# Antibody contacts with a bacterial HIT domain-containing protein

The target is a bacterial HIT domain-containing protein.

Target sequence: MSDDCVFCTIAAGGLPADLVHEDDLFMAFRPLENLADVHALVIPRAHVSSIADVASLNDATRARMPVFIAAVASRLGLDAGGYRVVTNHGPDARQSVFHLHWHVLGGQALSESM

Starting antibody Fv, numbered sequentially along each chain: VH: EVQLQQSGAELVRPGASVKLSCTASGFTISSSDMHWVKQRPEQGLEWIGRIWLKYDLLEYDPSFQGKATITADTSSNTAYLELSSLTSEDTAVYYCTRGSVKRPLAMDYWGQGTSVTVSS VL: DIQMTQSPASLSASVGETVTITCRASGNIIKYLAWYQQKQGKSPQLLVYNTNNLEDGVPSRFSGSGSGTQYSLKINSLQPEDFGSYYCQHGRANTPSTFGGGTKLEVK

Co-folded model of the target and the binder:
């Protein structure tokens, strides 16, 4: 399962990433191409395909995930200006990596399109 | 069954070069994180570097930059370690290893080792 | 770069005893740590990865623990086949992988 997942490999320390923040359950790193002036990806180290499967995560991971996301946004300096947190599931959302990840976007006025 | 079969012992002179081979069976090295490790007689383990063709990744310990060259050949399913400008400090057993499927920088399979003796 | 300090360097113990080997990292390695066993004349074999995950086929008398900079391998109720050398290892992309200096476990 996780041996074909690039985000699992990043979380295991096998591939380099432009780290923003991390702890024992999560990582945050910058993507190769930004969608906003400030952009980070947040992942659980445990593999789940999307938000649709979060029930399979343990309680600590589920409980700490929004706290970690908020800490990442704060570390990126986004508290005053605001930010958007997005995760995608399935083809209509154009999910391309099947490991749950959150986009933290800010540092500019963001499009009103959702 | 996963196996790593390494080439035979080498007796070489100072200043020469040697190229060691490691042939994999039971898996493809093109998709695997392959490492080389040195062990001098009665000494501990020293990581040399790794190659992971799937991600175009090649890393070396700084102390082996210029000494070691790691390559791989997908058609023969073989990884290579070339050591140049050999000195007595290069006398050691050299292991090829595979990174764990679950944690790539933990080495779950090891070859039998190749002894290199540099004798003046 | 991370330095791994492993202790003790050698240890004598009897079959049936419980032993603990420790590794200290020079910085926080966030559980990116493995343990290996090397019997005399043989290649190393992976015992534990990611601090506390046992490799398949490793007996449950082996256990790993730790966080931050302090890590341990514990062997409960030593068996004759457990004698040999043990190494901790830290590895992460863009950082050279480093091994501890090793612990030689000998029969008393």
């Amino acid at each position: 399962m996780s041996d074909d997942c690039v985000f699992c490999t990043i979380a295991a320390g096998g591939l380099p990433a432009d780290l923003v923040h991390e702890d024992d359950l999560f990582m945050a790193f910058r993507p190769l191409e930004n969608l906003a002036d400030v952009h980070a990806l947040v992942i659980p180290r445990a593999h789940v395909s999307s938000i649709a499967d979060v029930a399979s995560l343990n309680d600590a991971t589920r409980a700490r995930m929004p706290v970690f996301i908020a800490a990442v946004a704060s570390r990126l300096g986004l508290d005053a200006g605001g930010y958007r947190v997005v995760t995608n599931h399935g083809p209509d959302a154009r999910q391309s990596v099947f490991h749950l990840h959150w986009h933290v976007l800010g540092g500019q006025a963001l499009s009103e399109s959702m | 069954e996963v196996q790593l079969q390494q080439s035979g012992a080498e007796l070489v002179r100072p200043g020469a070069s040697v190229k060691l081979s490691c042939t994999a069976s039971g898996f493809t090295i093109s998709s695997s994180d392959m490492h080389w490790v040195k062990q001098r007689p009665e000494q501990g383990l020293e990581w040399i570097g790794r190659i992971w063709l799937k991600y175009d990744l090649l890393e070396y310990d700084p102390s082996f930059q210029g000494k070691a060259t790691i390559t791989a050949d997908t058609s023969s399913n073989t990884a290579y370690l070339e050591l140049s400008s050999l000195t007595s400090e290069d006398t050691a057993v050299y292991y090829c290893t595979r990174g764990s499927v679950k944690r790539p920088l933990a080495m779950d399979y090891w070859g039998q080792g190749t002894s290199v003796t540099v004798s003046s | 770069d991370i330095q791994m300090t492993q202790s003790p360097a050698s240890l004598s113990a009897s079959v049936g005893e419980t032993v603990t080997i420790t590794c200290r990292a020079s910085g926080n390695i966030i559980k990116y740590l493995a343990w290996y066993q090397q019997k005399q004349g043989k290649s190393p074999q992976l015992l534990v990865y990611n601090t506390n995950n046992l490799e398949d086929g490793v007996p449950s008398r082996f256990s790993g623990s730790g966080s931050g900079t302090q890590y341990s391998l514990k062997i409960n109720s030593l068996q004759p086949e457990d004698f040999g050398s043990y190494y901790c290892q830290h590895g992460r992309a863009n950082t050279p992988s480093t091994f501890g200096g090793g612990t030689k476990l000998e029969v008393k």

All structures and effects on binding described here come from computational prediction, not from laboratory measurement.

## Heavy-chain loops around target Ala12 to Pro16

Step 1 is heavy-chain R103Y in CDR-H3, where the arginine rests against target Ala12. The mutation is expected to enhance affinity greatly, and the variant becomes the working design. Tyr103 touches the same alanine, so the contacts alone do not explain the gain. A flat, uncharged ring may cover this small nonpolar residue better than a flexible, charged chain.

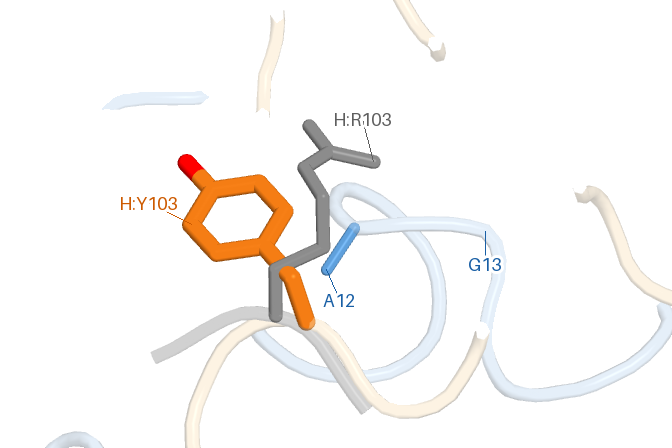
Heavy-chain R103Y beside target Ala12 and Gly13, with the old side chain in gray, the new one in orange and target residues in blue. The close-ups each come from a single predicted structure, whose polar contacts are dashed; some don't hold up in repeat predictions, and the text doesn't count them.

Step 2 makes heavy-chain L57E in CDR-H2, replacing a leucine that lies against target Pro16. The variant is far inferior by the score and is dropped. The antibody adopts a different pose, in which Glu57 hydrogen-bonds to target His21 and forms salt bridges with target Arg64 and Arg75. A carboxylate is probably a poor neighbor for proline, and the new charge pairs do not make up for leaving the original pose.

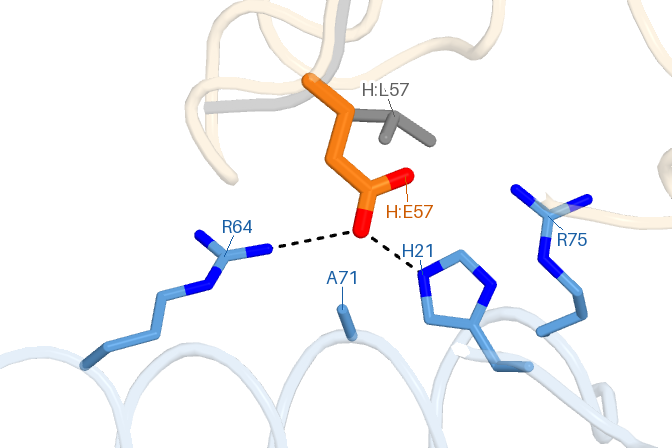
Heavy-chain L57E, with the earlier antibody laid onto the new pose, near target His21, Arg64 and Arg75.

Step 3 combines heavy-chain Y103N + light-chain A93S. Tyr103 covers target Ala12, while Ala93 in CDR-L3 makes a backbone-to-backbone hydrogen bond with target Gly13 and touches Leu15 and Pro16. The pair is computed to be highly unfavorable and is not kept. The model cannot place the antibody reliably. Both mutations put small polar groups against nonpolar surface, and either could be responsible.

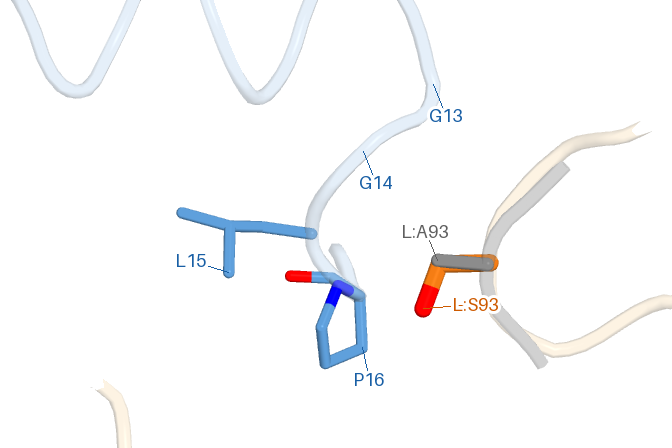
Light-chain A93S beside target Gly13, Gly14, Leu15 and Pro16.

Step 4 is heavy-chain R50K in CDR-H2, where the arginine hydrogen-bonds to the backbone of target Gly14. This is expected to reduce affinity sharply, so Arg50 stays. Lysine only grazes Gly14, and a new contact between light-chain Ile30 and target Asp23 does not compensate. Since the charge is unchanged, the reach and hydrogen-bonding geometry of arginine are probably what matter.

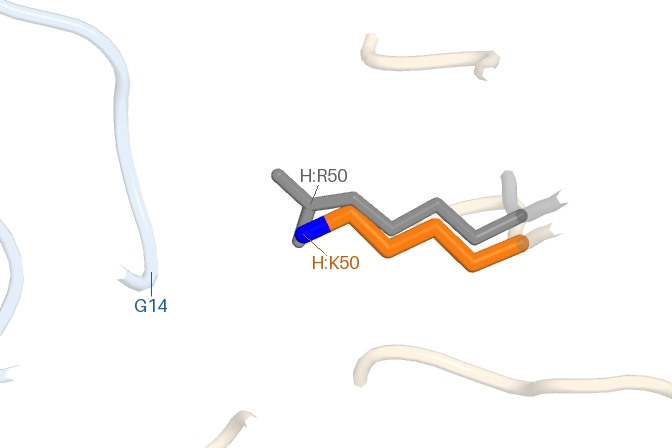
Heavy-chain R50K beside target Gly14.

## Light-chain loops near target Glu22 and Arg45

Step 5 introduces light-chain Y32E in CDR-L1. The tyrosine lies across target Ala11, Ala12 and Gly13, and hydrogen-bonds to the Ala11 backbone and to target Arg45. By the score the variant is far inferior, and it is set aside. No dependable pose emerges. Glutamate might seem a natural partner for Arg45, but it lacks the ring that likely lets tyrosine cover the surface while holding a hydroxyl in place.

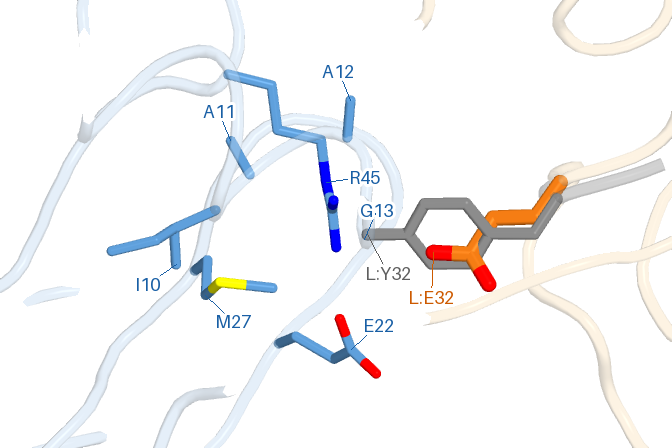
Light-chain Y32E with target Ala11, Ala12, Gly13, Glu22 and Arg45.

Step 6 makes light-chain R92L in CDR-L3. The arginine forms a salt bridge with target Glu22 but also sits near the like charge of target Arg45. The mutation is computed to be strongly unfavorable and is discarded. The position of the antibody becomes uncertain, which suggests that the salt bridge is worth more than relief from any repulsion.

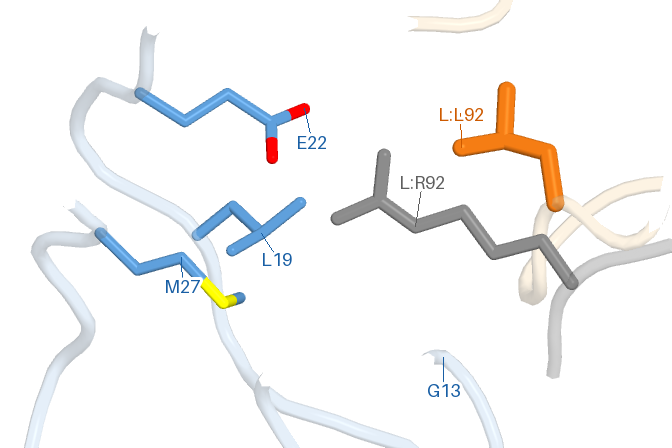
Light-chain R92L, with the variant laid onto the earlier pose, near target Gly13, Leu19, Glu22 and Met27.

Step 7 pairs light-chain I30T + Y32Q. Ile30 touches target Glu22, and Tyr32 bridges the target's Ala11 backbone and Arg45. A large reduction in affinity is expected, and the working design is unchanged. Thr30 touches target Glu22 and Asp23, while Gln32 retains none of the tyrosine's contacts except to Ala12, now through a backbone hydrogen bond.

Elsewhere, light-chain Lys31 gains a salt bridge with target Asp24 and heavy-chain Leu105 meets target Gly13, but heavy-chain Trp52 and Pro104 leave target Gly14. Losing the ring is a plausible cause, though the two mutations cannot be separated.

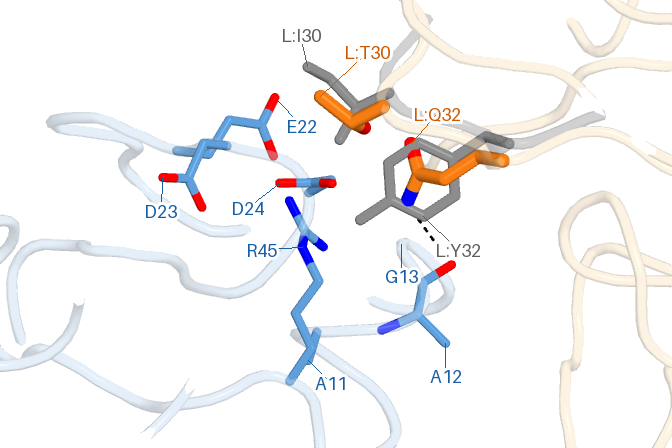
Light-chain I30T + Y32Q with target Ala11 to Gly13, Glu22 to Asp24 and Arg45.

## Both chains around target Gly13 and Gly14

Step 8 combines heavy-chain L105R + light-chain Y32R. Leu105 in CDR-H3 rests on target Gly14, and Tyr32 covers the adjoining Ala11 to Gly13. The result is far inferior by the score and is not carried forward. The model finds no trustworthy placement. Adding positive charges over this uncharged stretch may be costly, but neither mutation is tested alone.

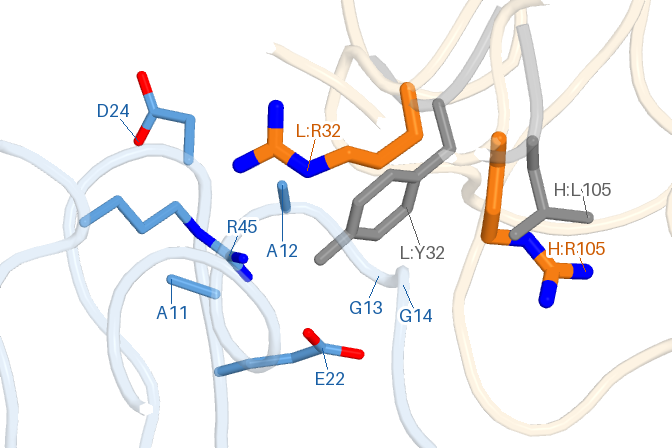
Heavy-chain L105R + light-chain Y32R with target Ala11 to Gly14, Glu22 and Arg45.

Step 9 is heavy-chain L105F, again replacing the leucine against target Gly14. It is computed to be favorable and joins the working design. Phe105 makes only a faint contact with target Gly13, while light-chain Arg92 now also lies against that glycine. The benefit may be indirect, with the larger ring helping to settle neighboring loops.

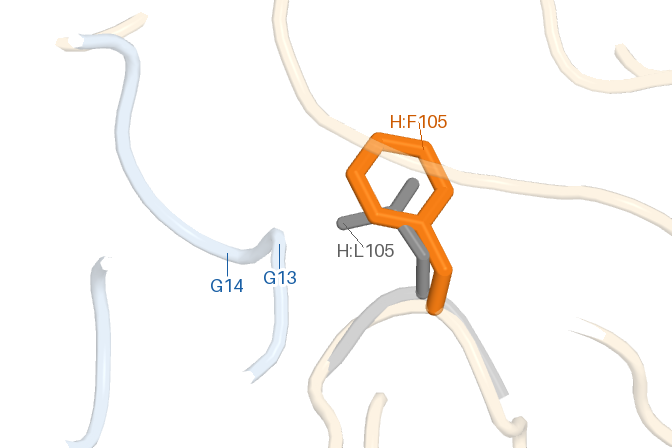
Heavy-chain L105F beside target Gly13 and Gly14.

Step 10 makes light-chain R92N, at the arginine that touches target Gly13 and pairs with Glu22. Affinity is expected to fall steeply, so Arg92 is retained. Asparagine keeps the Gly13 contact but loses the salt bridge. The pose shifts, and light-chain Tyr32 loses its hydrogen bond to the target Ala11 backbone. Polarity alone appears insufficient here without length and positive charge.

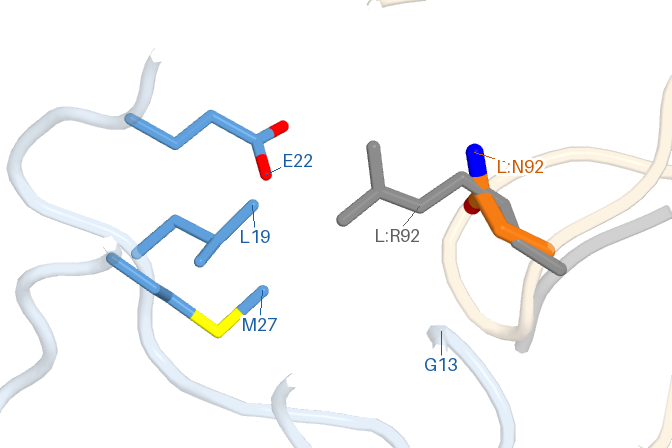
Light-chain R92N with target Gly13, Leu19, Glu22 and Met27.

Step 11 pairs light-chain Y32R + N94Y. Tyr32 holds target Ala11 to Gly13 and Arg45, whereas Asn94 in CDR-L3 just brushes target Pro16. The combination is computed to be very unfavorable and is dropped. Tyr94 sits more fully on Pro16, and Arg32 hydrogen-bonds to the target's Ala11 and Ala12 backbone and forms a salt bridge with Glu22.

However, the hydrogen bond to target Arg45 gives way to a close approach of like charges, and heavy-chain Trp52 loses target Gly14. These costs may outweigh the new bonds, although the share due to N94Y is unknown.

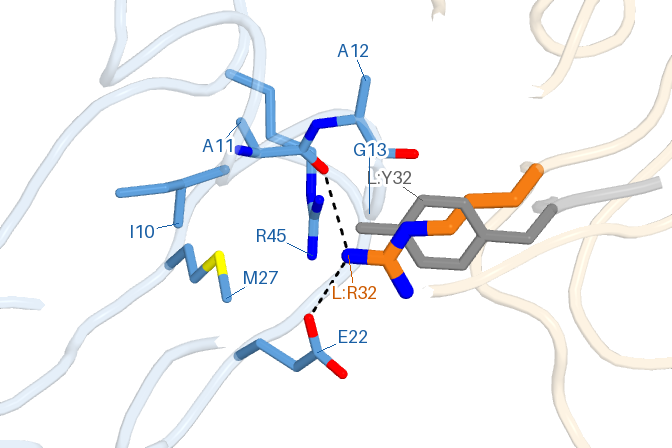
Light-chain Y32R with target Ala11, Ala12, Gly13, Glu22 and Arg45.

Step 12 repeats light-chain R92L, now with heavy-chain Phe105 present and Arg92 contacting both target Gly13 and Glu22. The variant is far inferior by the score and is left behind. Its pose is again unreliable, so Phe105 does not appear to make the salt bridge dispensable.

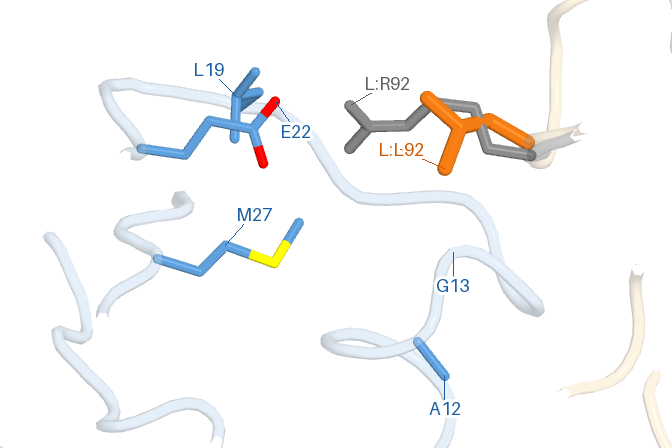
Light-chain R92L with target Ala12, Gly13, Leu19, Glu22 and Met27.

Step 13 combines heavy-chain F105I + light-chain R92F. Phe105 skims target Gly13, and Arg92 touches that glycine while pairing with target Glu22. The mutations are expected to reduce affinity greatly, and neither is kept. No convincing complex is predicted. Loss of the salt bridge would fit the other results at position 92, but F105I may contribute too.

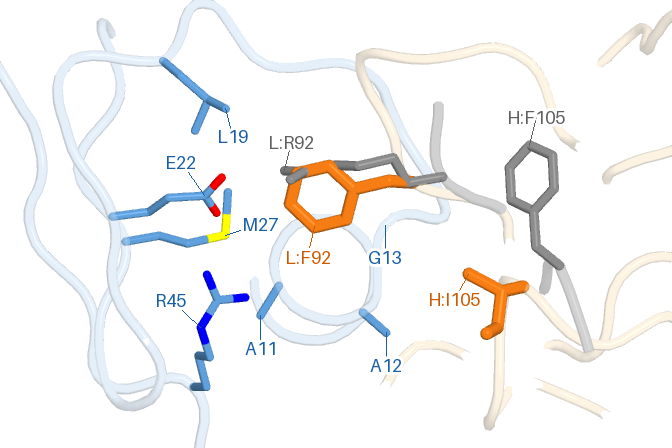
Heavy-chain F105I + light-chain R92F with target Ala11 to Gly13, Leu19, Glu22 and Arg45.

## CDR-L1 along target Glu22 to Asp24

Step 14 makes light-chain I30Y + K31L. Ile30 touches target Glu22, and Lys31 has no consistent target contact. The pair is superior by the score and becomes the working design. Tyr30 spans target Glu22 and Asp23, and Leu31 lies against target Asp24. Broader coverage of this acidic edge probably helps even without a new charge pair, though neither mutation can be credited alone.

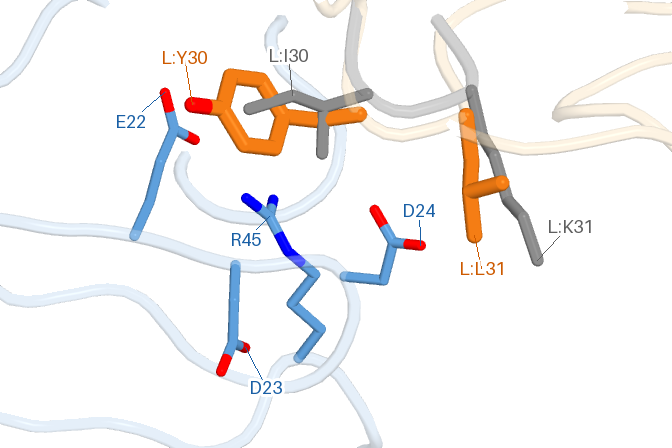
Light-chain I30Y + K31L with target Glu22, Asp23, Asp24 and Arg45.

## The assembled interface

The best design overall carries heavy-chain R103Y + L105F and light-chain I30Y + K31L. It is far superior to the start by the score, and its interface is predicted with confidence.

Final sequence: VH: EVQLQQSGAELVRPGASVKLSCTASGFTISSSDMHWVKQRPEQGLEWIGRIWLKYDLLEYDPSFQGKATITADTSSNTAYLELSSLTSEDTAVYYCTRGSVKYPFAMDYWGQGTSVTVSS VL: DIQMTQSPASLSASVGETVTITCRASGNIYLYLAWYQQKQGKSPQLLVYNTNNLEDGVPSRFSGSGSGTQYSLKINSLQPEDFGSYYCQHGRANTPSTFGGGTKLEVK

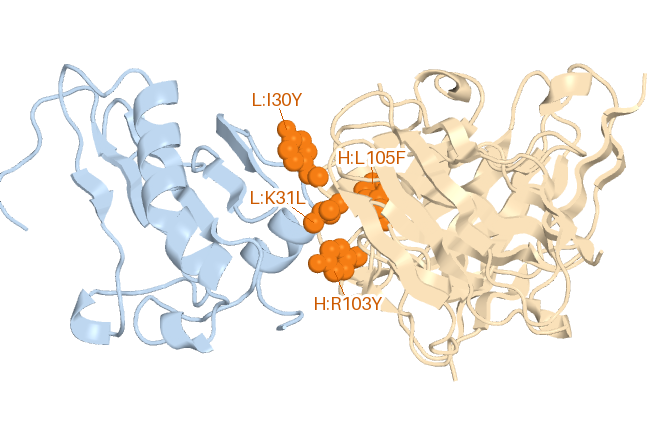
The whole final complex, with the target in pale blue, the antibody in pale orange and side chains that differ from the start as orange spheres.

## What the predictions favor against this target

The modelled interface centers on target Ala11 to Pro16, where small side chains leave backbone accessible. The predictions favor aromatic cover together with well-placed hydrogen bonds: heavy-chain Tyr103 on Ala12, heavy-chain Arg50 reaching the Gly14 backbone, and light-chain Tyr32 linking Ala11 to target Arg45. Phenylalanine is preferred to leucine at heavy-chain 105, perhaps indirectly.

Nonpolar side chains meet target Leu15 and Pro16, including heavy-chain Leu57 and light-chain Ala93, whose backbone also bonds to target Gly13. Heavy-chain Trp52 and Tyr55 add to this cover but are never mutated. At the acidic edge, the predictions favor light-chain Arg92 paired with target Glu22, and light-chain Tyr30 and Leu31 together along Glu22 to Asp24.

They disfavor every tested variant that replaces light-chain Tyr32 or Arg92, as well as lysine at heavy-chain 50 and glutamate at heavy-chain 57. New salt bridges bring no predicted gain when they come at the expense of the central contacts.